Designing a minibinder for a DUF4142 domain-containing protein

A helical surface that mixes charged, polar and hydrophobic side chains poses a chemical problem: a binder must cover the nonpolar parts while finding partners for the polar groups it shields from water. The site considered here, on a DUF4142 domain-containing protein from the Rhizobium/Agrobacterium group, is such a surface.

Target sequence: MRLIFNLCLLLLTSVPSLAADDAARSKATDFVARAAMSNMFEVEAAKIETAKGKAEDARQFAGDMLKDHGRAGSTLADAAREDGIALPTALDDQYNKKLEALRQSDQANLDQAYLSTQLTAHQEAVALFADYSQNGPDGAVKRASQKILPDLRMHLTRIQGLTSK

Starting minibinder, 78 residues: EEVDFSEFGFEDLDTTPEQKELYEQFLRDYGKAKTNAEKGNVAYRFMKAYSGETDDPAAEAALTRLAEALQEYFARHQ

All structures and outcomes here come from computation, not from an assay. Each candidate is made from, and compared with, the best design so far, called the template. Substitutions are always in the binder, and target residues are marked as such.

Problem: Is the K48R candidate predicted to bind worse than the template?

Solution: No, they are comparable. On binder helix 2, K48 forms a salt bridge with target D68, close to the positive target R71. Arginine also reaches target D64 but approaches target K67, so added attraction and repulsion may cancel.

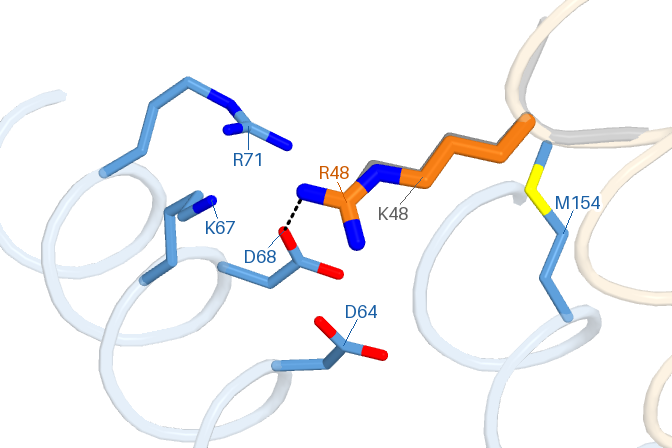
K48R near target D64, K67, D68 and R71, with the old side chain gray, the new one orange and target residues blue. Dashes in these pictures mark polar contacts in a single prediction; the description keeps to bonds found in a majority of the models.

Problem: In predicted binding, is N41D+Q71N an improvement or a regression?

Solution: Neither; it performs on par. On helix 2, D41 turns a hydrogen bond with target R158 into a salt bridge. On helix 3, N71 still rests against target L156 and Q160 and adds hydrogen bonds to target T157, which also gains a backbone hydrogen bond with binder A67. These extra contacts bring no evident benefit.

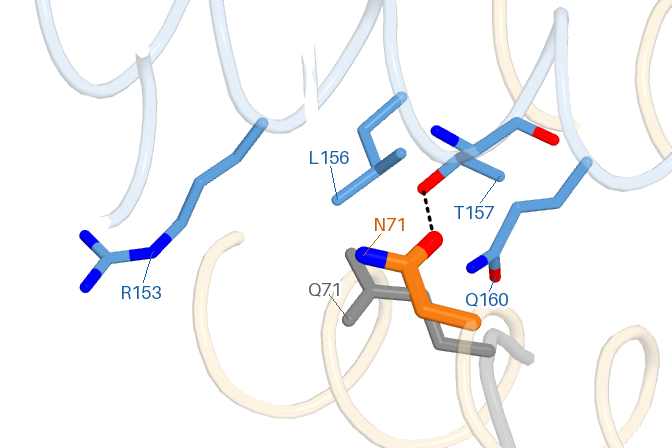
Q71N beside target R153, L156, T157 and Q160.

Problem: How would you describe the expected impact of E38Q+K48R on binding?

Solution: Negligible, most likely. Position 38, on helix 2, has no lasting contact with the target in either form. R48 preserves the salt bridge to target D68 and again has a positive neighbor, target K67.

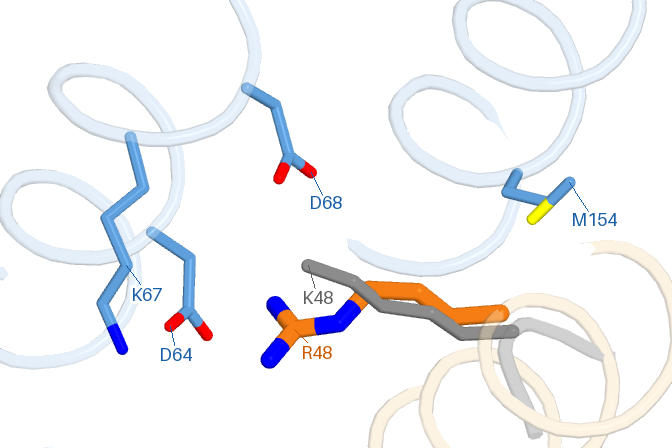
K48R with target D64, K67, D68 and M154.

Problem: Which tag fits the modelled binding of E60P: better, worse or tie?

Solution: Tie. E60, on helix 3, lies against target P150, and proline gives up that contact, which suggests it contributes little.

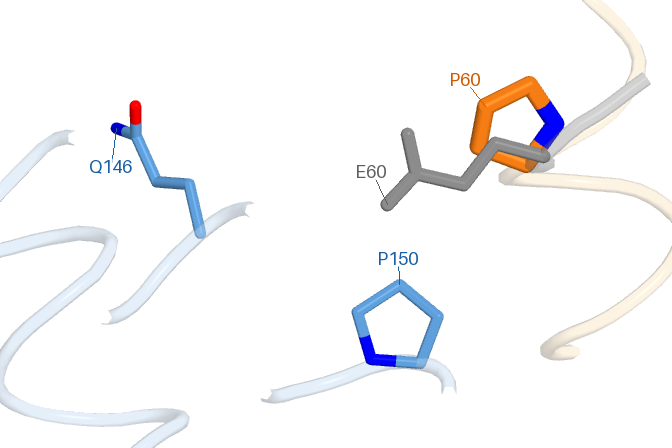
E60P near target Q146 and P150.

Problem: Is predicted binding lower or higher after Y44H+R45G?

Solution: Lower. On helix 2, Y44 lies against target M154 and R158 and hydrogen-bonds to target D68. The shorter histidine keeps the packing but bonds to target R158 instead. Glycine removes binder R45's positive charge from beside that arginine, yet may loosen the helix. Either substitution could be responsible.

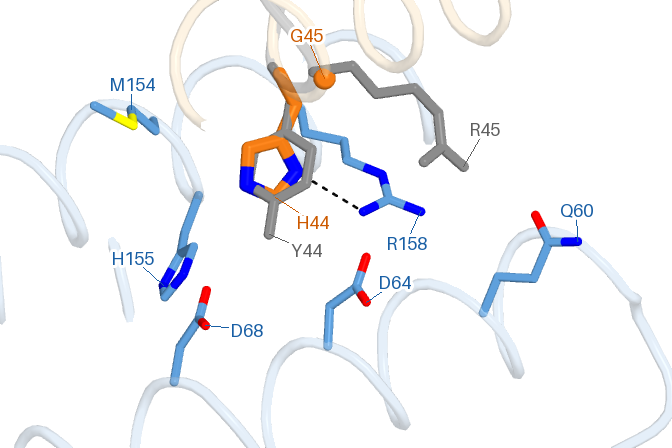
Y44H+R45G among target residues including D68, M154, H155 and R158.

Problem: Could A37M+T64E give the binder a tighter hold?

Solution: No, a far looser hold is predicted. A37, on helix 2, touches target L162 and shares a backbone hydrogen bond with target G161. Methionine loses that bond and extends to target D57. On helix 3, E64 replaces packing against target R153 with a salt bridge. Crowding at position 37 is plausible, though not isolated here.

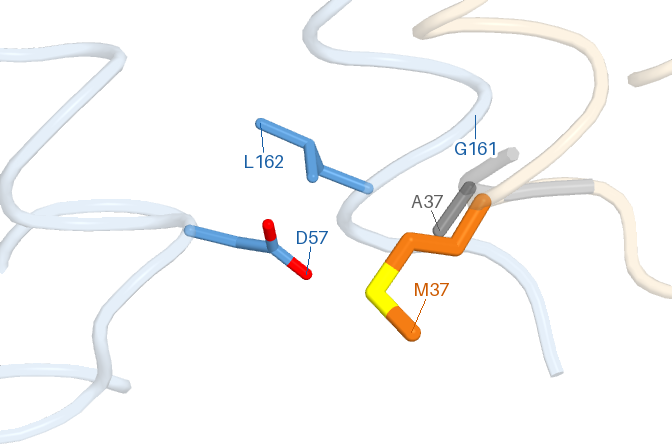
A37M beside target D57, G161 and L162.

Problem: Is N36Q+N41D expected to bind worse than the template?

Solution: Yes, worse. N36, on helix 2, contacts target G161 and S164, whereas the longer glutamine retains only the latter. D41 again pairs with target R158. Its earlier tie casts suspicion on N36Q, although Q71N could have masked a cost then.

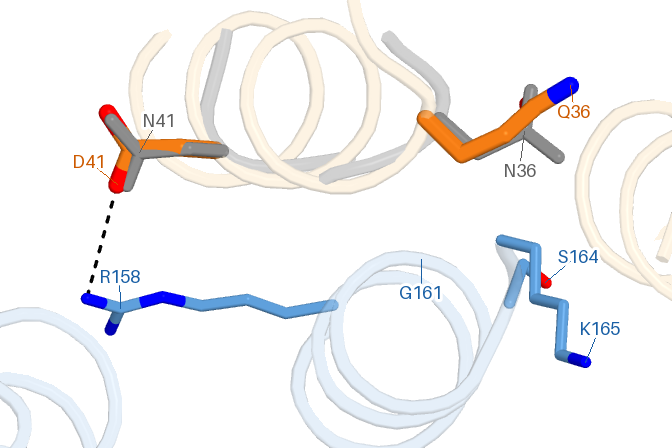
N36Q+N41D with target R158, G161, S164 and K165.

Problem: Is A37I+Y44L an improvement or a regression in computed binding?

Solution: A large regression. The binder can no longer be placed reliably, so its new contacts are unknown. Branched isoleucine may crowd the approach to target G161 and L162, while leucine lacks the hydroxyl that bonds to target D68.

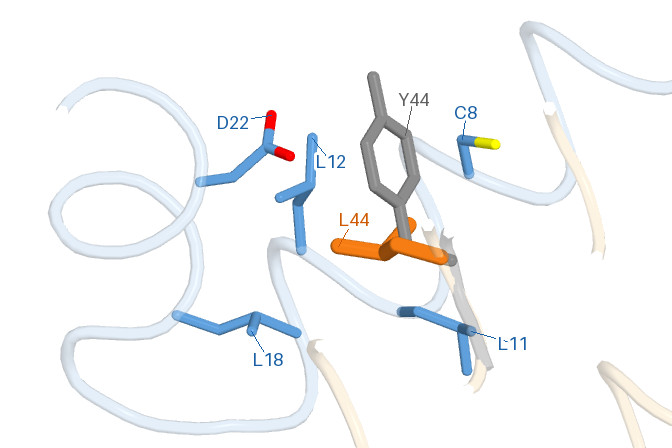
Y44L, with the old binder overlaid on the new pose, near target C8, L11, L12, L18 and D22.

Problem: What impact is A67E+Q71G predicted to have on binding?

Solution: Negative, most likely. A67, on helix 3, only grazes target R153 and T157. Glutamate settles against that arginine, while binder T64 loses contact with it. Glycine at 71 surrenders most of the packing against target L156 and Q160 and may destabilize the helix.

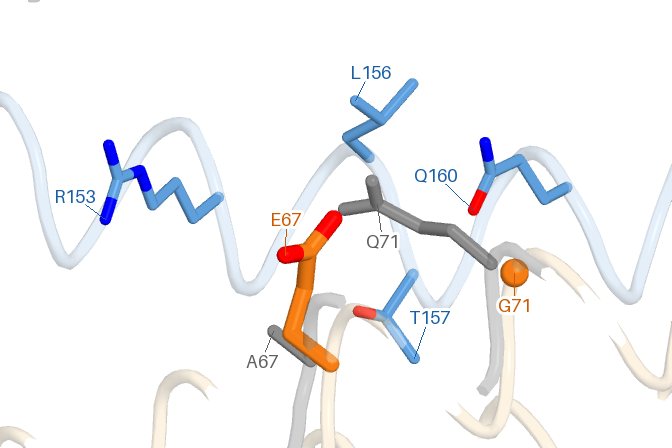
A67E+Q71G opposite target R153, L156, T157 and Q160.

Problem: Does S51V rate as better, worse or a tie in modelled binding?

Solution: A tie. Serine on helix 2 just brushes target M154. Valine makes fuller hydrophobic contact with it, apparently too little to matter.

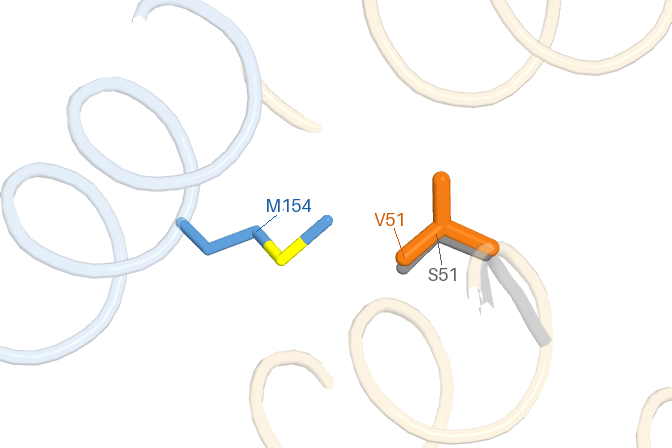
S51V next to target M154.

Problem: After G40A+E60K, is predicted binding lower or higher?

Solution: Higher, and this candidate becomes the template. G40, on helix 2, scarcely meets the target, whereas alanine fits against target R158 and G161. K60 drops the contact with target P150. Elsewhere, binder A67 gains a backbone hydrogen bond with target T157, and binder Q71 touches that threonine and bonds to target Q160. Binder A37 loses its backbone bond. Alanine plausibly fills a gap and steadies the helix, but neither substitution is tested alone.

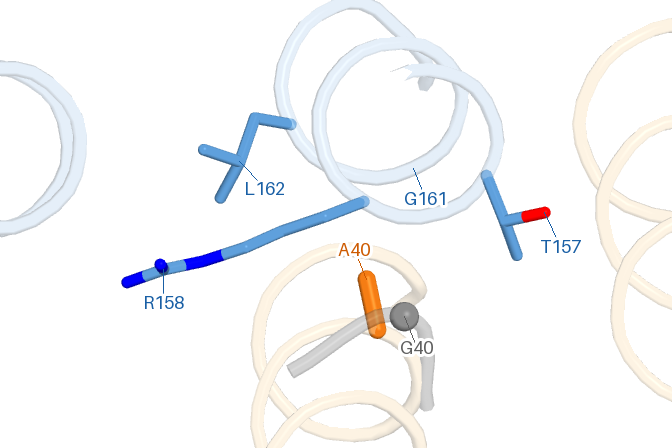
G40A facing target T157, R158, G161 and L162.

Problem: Could A37E tighten the binder's hold?

Solution: No, the modelled hold is looser. Glutamate still touches target L162, as alanine does, but brings a negative charge near target D57. Repulsion, bulk or both probably explain the loss.

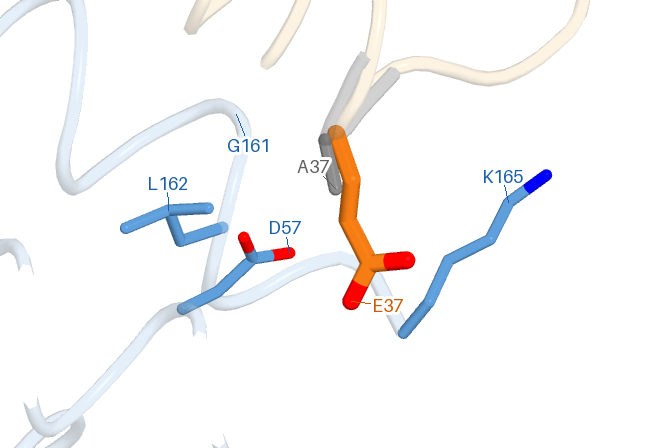
A37E near target D57, G161, L162 and K165.

Problem: Is E72A worse than the template in predicted binding?

Solution: No, they are comparable. Neither glutamate nor alanine at this helix 3 position makes a persistent contact with the target.

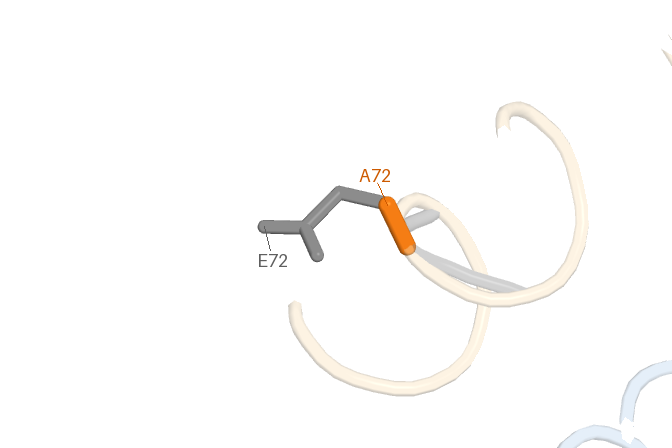
E72A, with no target residue near enough to draw.

Problem: Does A37L+F74V improve or set back the expected binding?

Solution: It is a large setback, leaving no trustworthy placement on the target. On helix 3, the F74 ring covers target T157, Q160 and G161, a span valine is unlikely to match. Leucine also adds bulk where alanine meets target L162. Both could contribute.

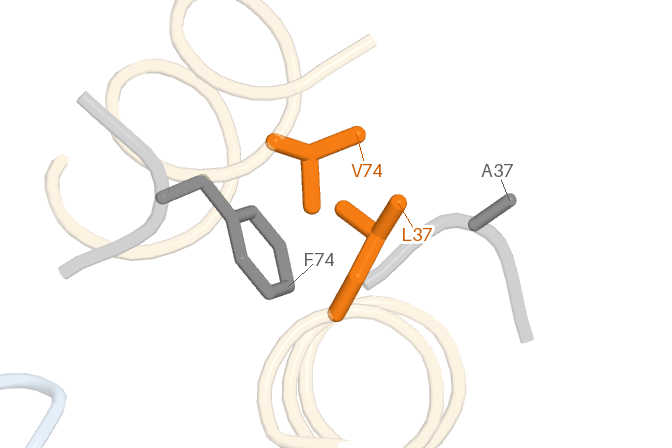
A37L+F74V, with the old binder overlaid on the new pose and no target residue within drawing range.

Problem: How would you describe the computed effect of N41E+K48R on binding?

Solution: Negative, most likely. In this template, N41 hydrogen-bonds to both target D57 and R158. Glutamate pairs with the arginine and touches target L162, but loses the aspartate. R48 keeps its bridge to target D68 and adds contacts with target D151 and M154. Since K48R alone ties with the starting design, N41E is the likelier cause.

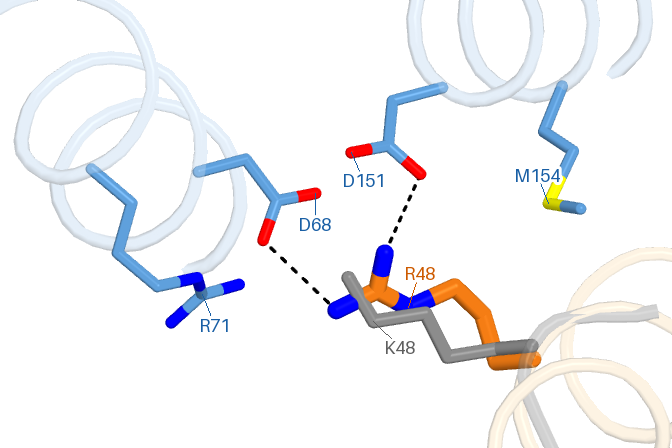
K48R with target D68, R71, D151 and M154.

Problem: Which tag suits Q71T in predicted binding: better, worse or tie?

Solution: Better, so Q71T joins the template. Threonine keeps the packing against target L156 and Q160 and trades a hydrogen bond to the latter for bonds to target T157, including its backbone. Asparagine makes similar bonds in the N41D+Q71N tie, so threonine's compact shape or the different surrounding substitutions may also matter.

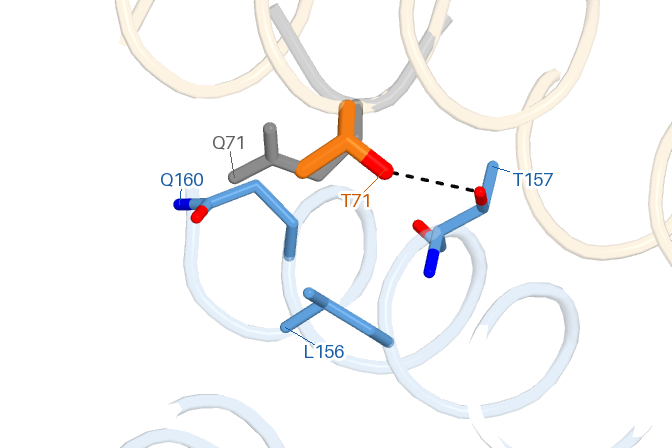
Q71T beside target L156, T157 and Q160.

Problem: Is modelled binding lower or higher after L70Q+Q78W?

Solution: Lower. L70, on helix 3, presses against target T157, which the polar glutamine hardly reaches. At the binder's tail, tryptophan loses Q78's contact with target S164. Either loss could matter, and a new contact between binder K48 and target M154 does not make up for them.

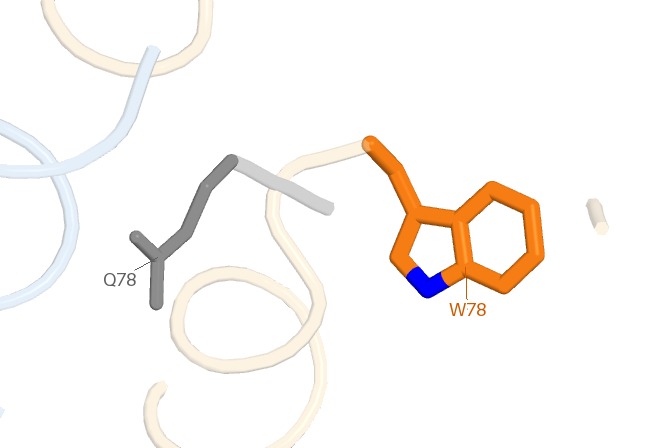
Q78W, with the old binder overlaid on the new pose and no target residue close enough to show.

The best design carries G40A+E60K+Q71T. It is predicted to bind far better than the start, with a confidently modelled interface.

Final sequence: EEVDFSEFGFEDLDTTPEQKELYEQFLRDYGKAKTNAEKANVAYRFMKAYSGETDDPAAKAALTRLAEALTEYFARHQ

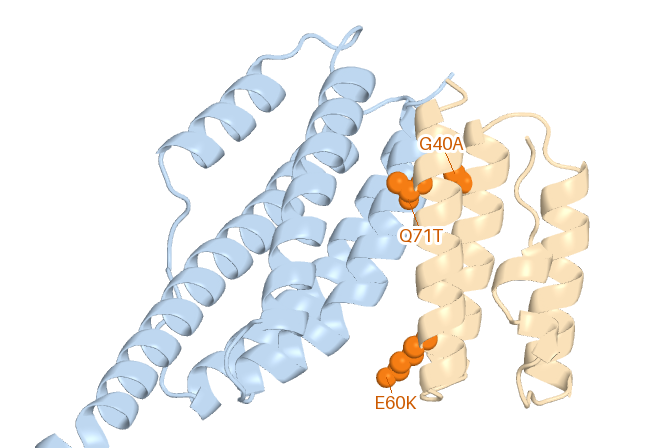
The whole final complex, with the target pale blue, the binder pale orange and the substituted side chains as orange spheres.

The predictions favor two binder helices fitted closely against the target stretch from R153 to S164. On helix 2, they favor alanine at 37 and 40, near target G161 and L162, and a neutral amide at 41 that can bond to both target D57 and R158. Binder Y44 supplies a ring for packing and a hydroxyl for target D68, which also pairs with a positive side chain at binder position 48. Binder M47 covers target M154 and T157.

On helix 3, they favor hydrophobic L70 and aromatic F74 around target T157, with a compact hydrogen-bonding threonine at 71. Binder T64 and E68 meet target R153.

The clearest thing to avoid is a larger residue at 37, since every candidate carrying one is predicted to bind worse. Paired substitutions also caution against shrinking Y44 or F74, lengthening N36, making L70 polar, placing glutamate at 41 or 67, and introducing glycine into the helices. An extra salt bridge is not in itself a sign of better predicted binding.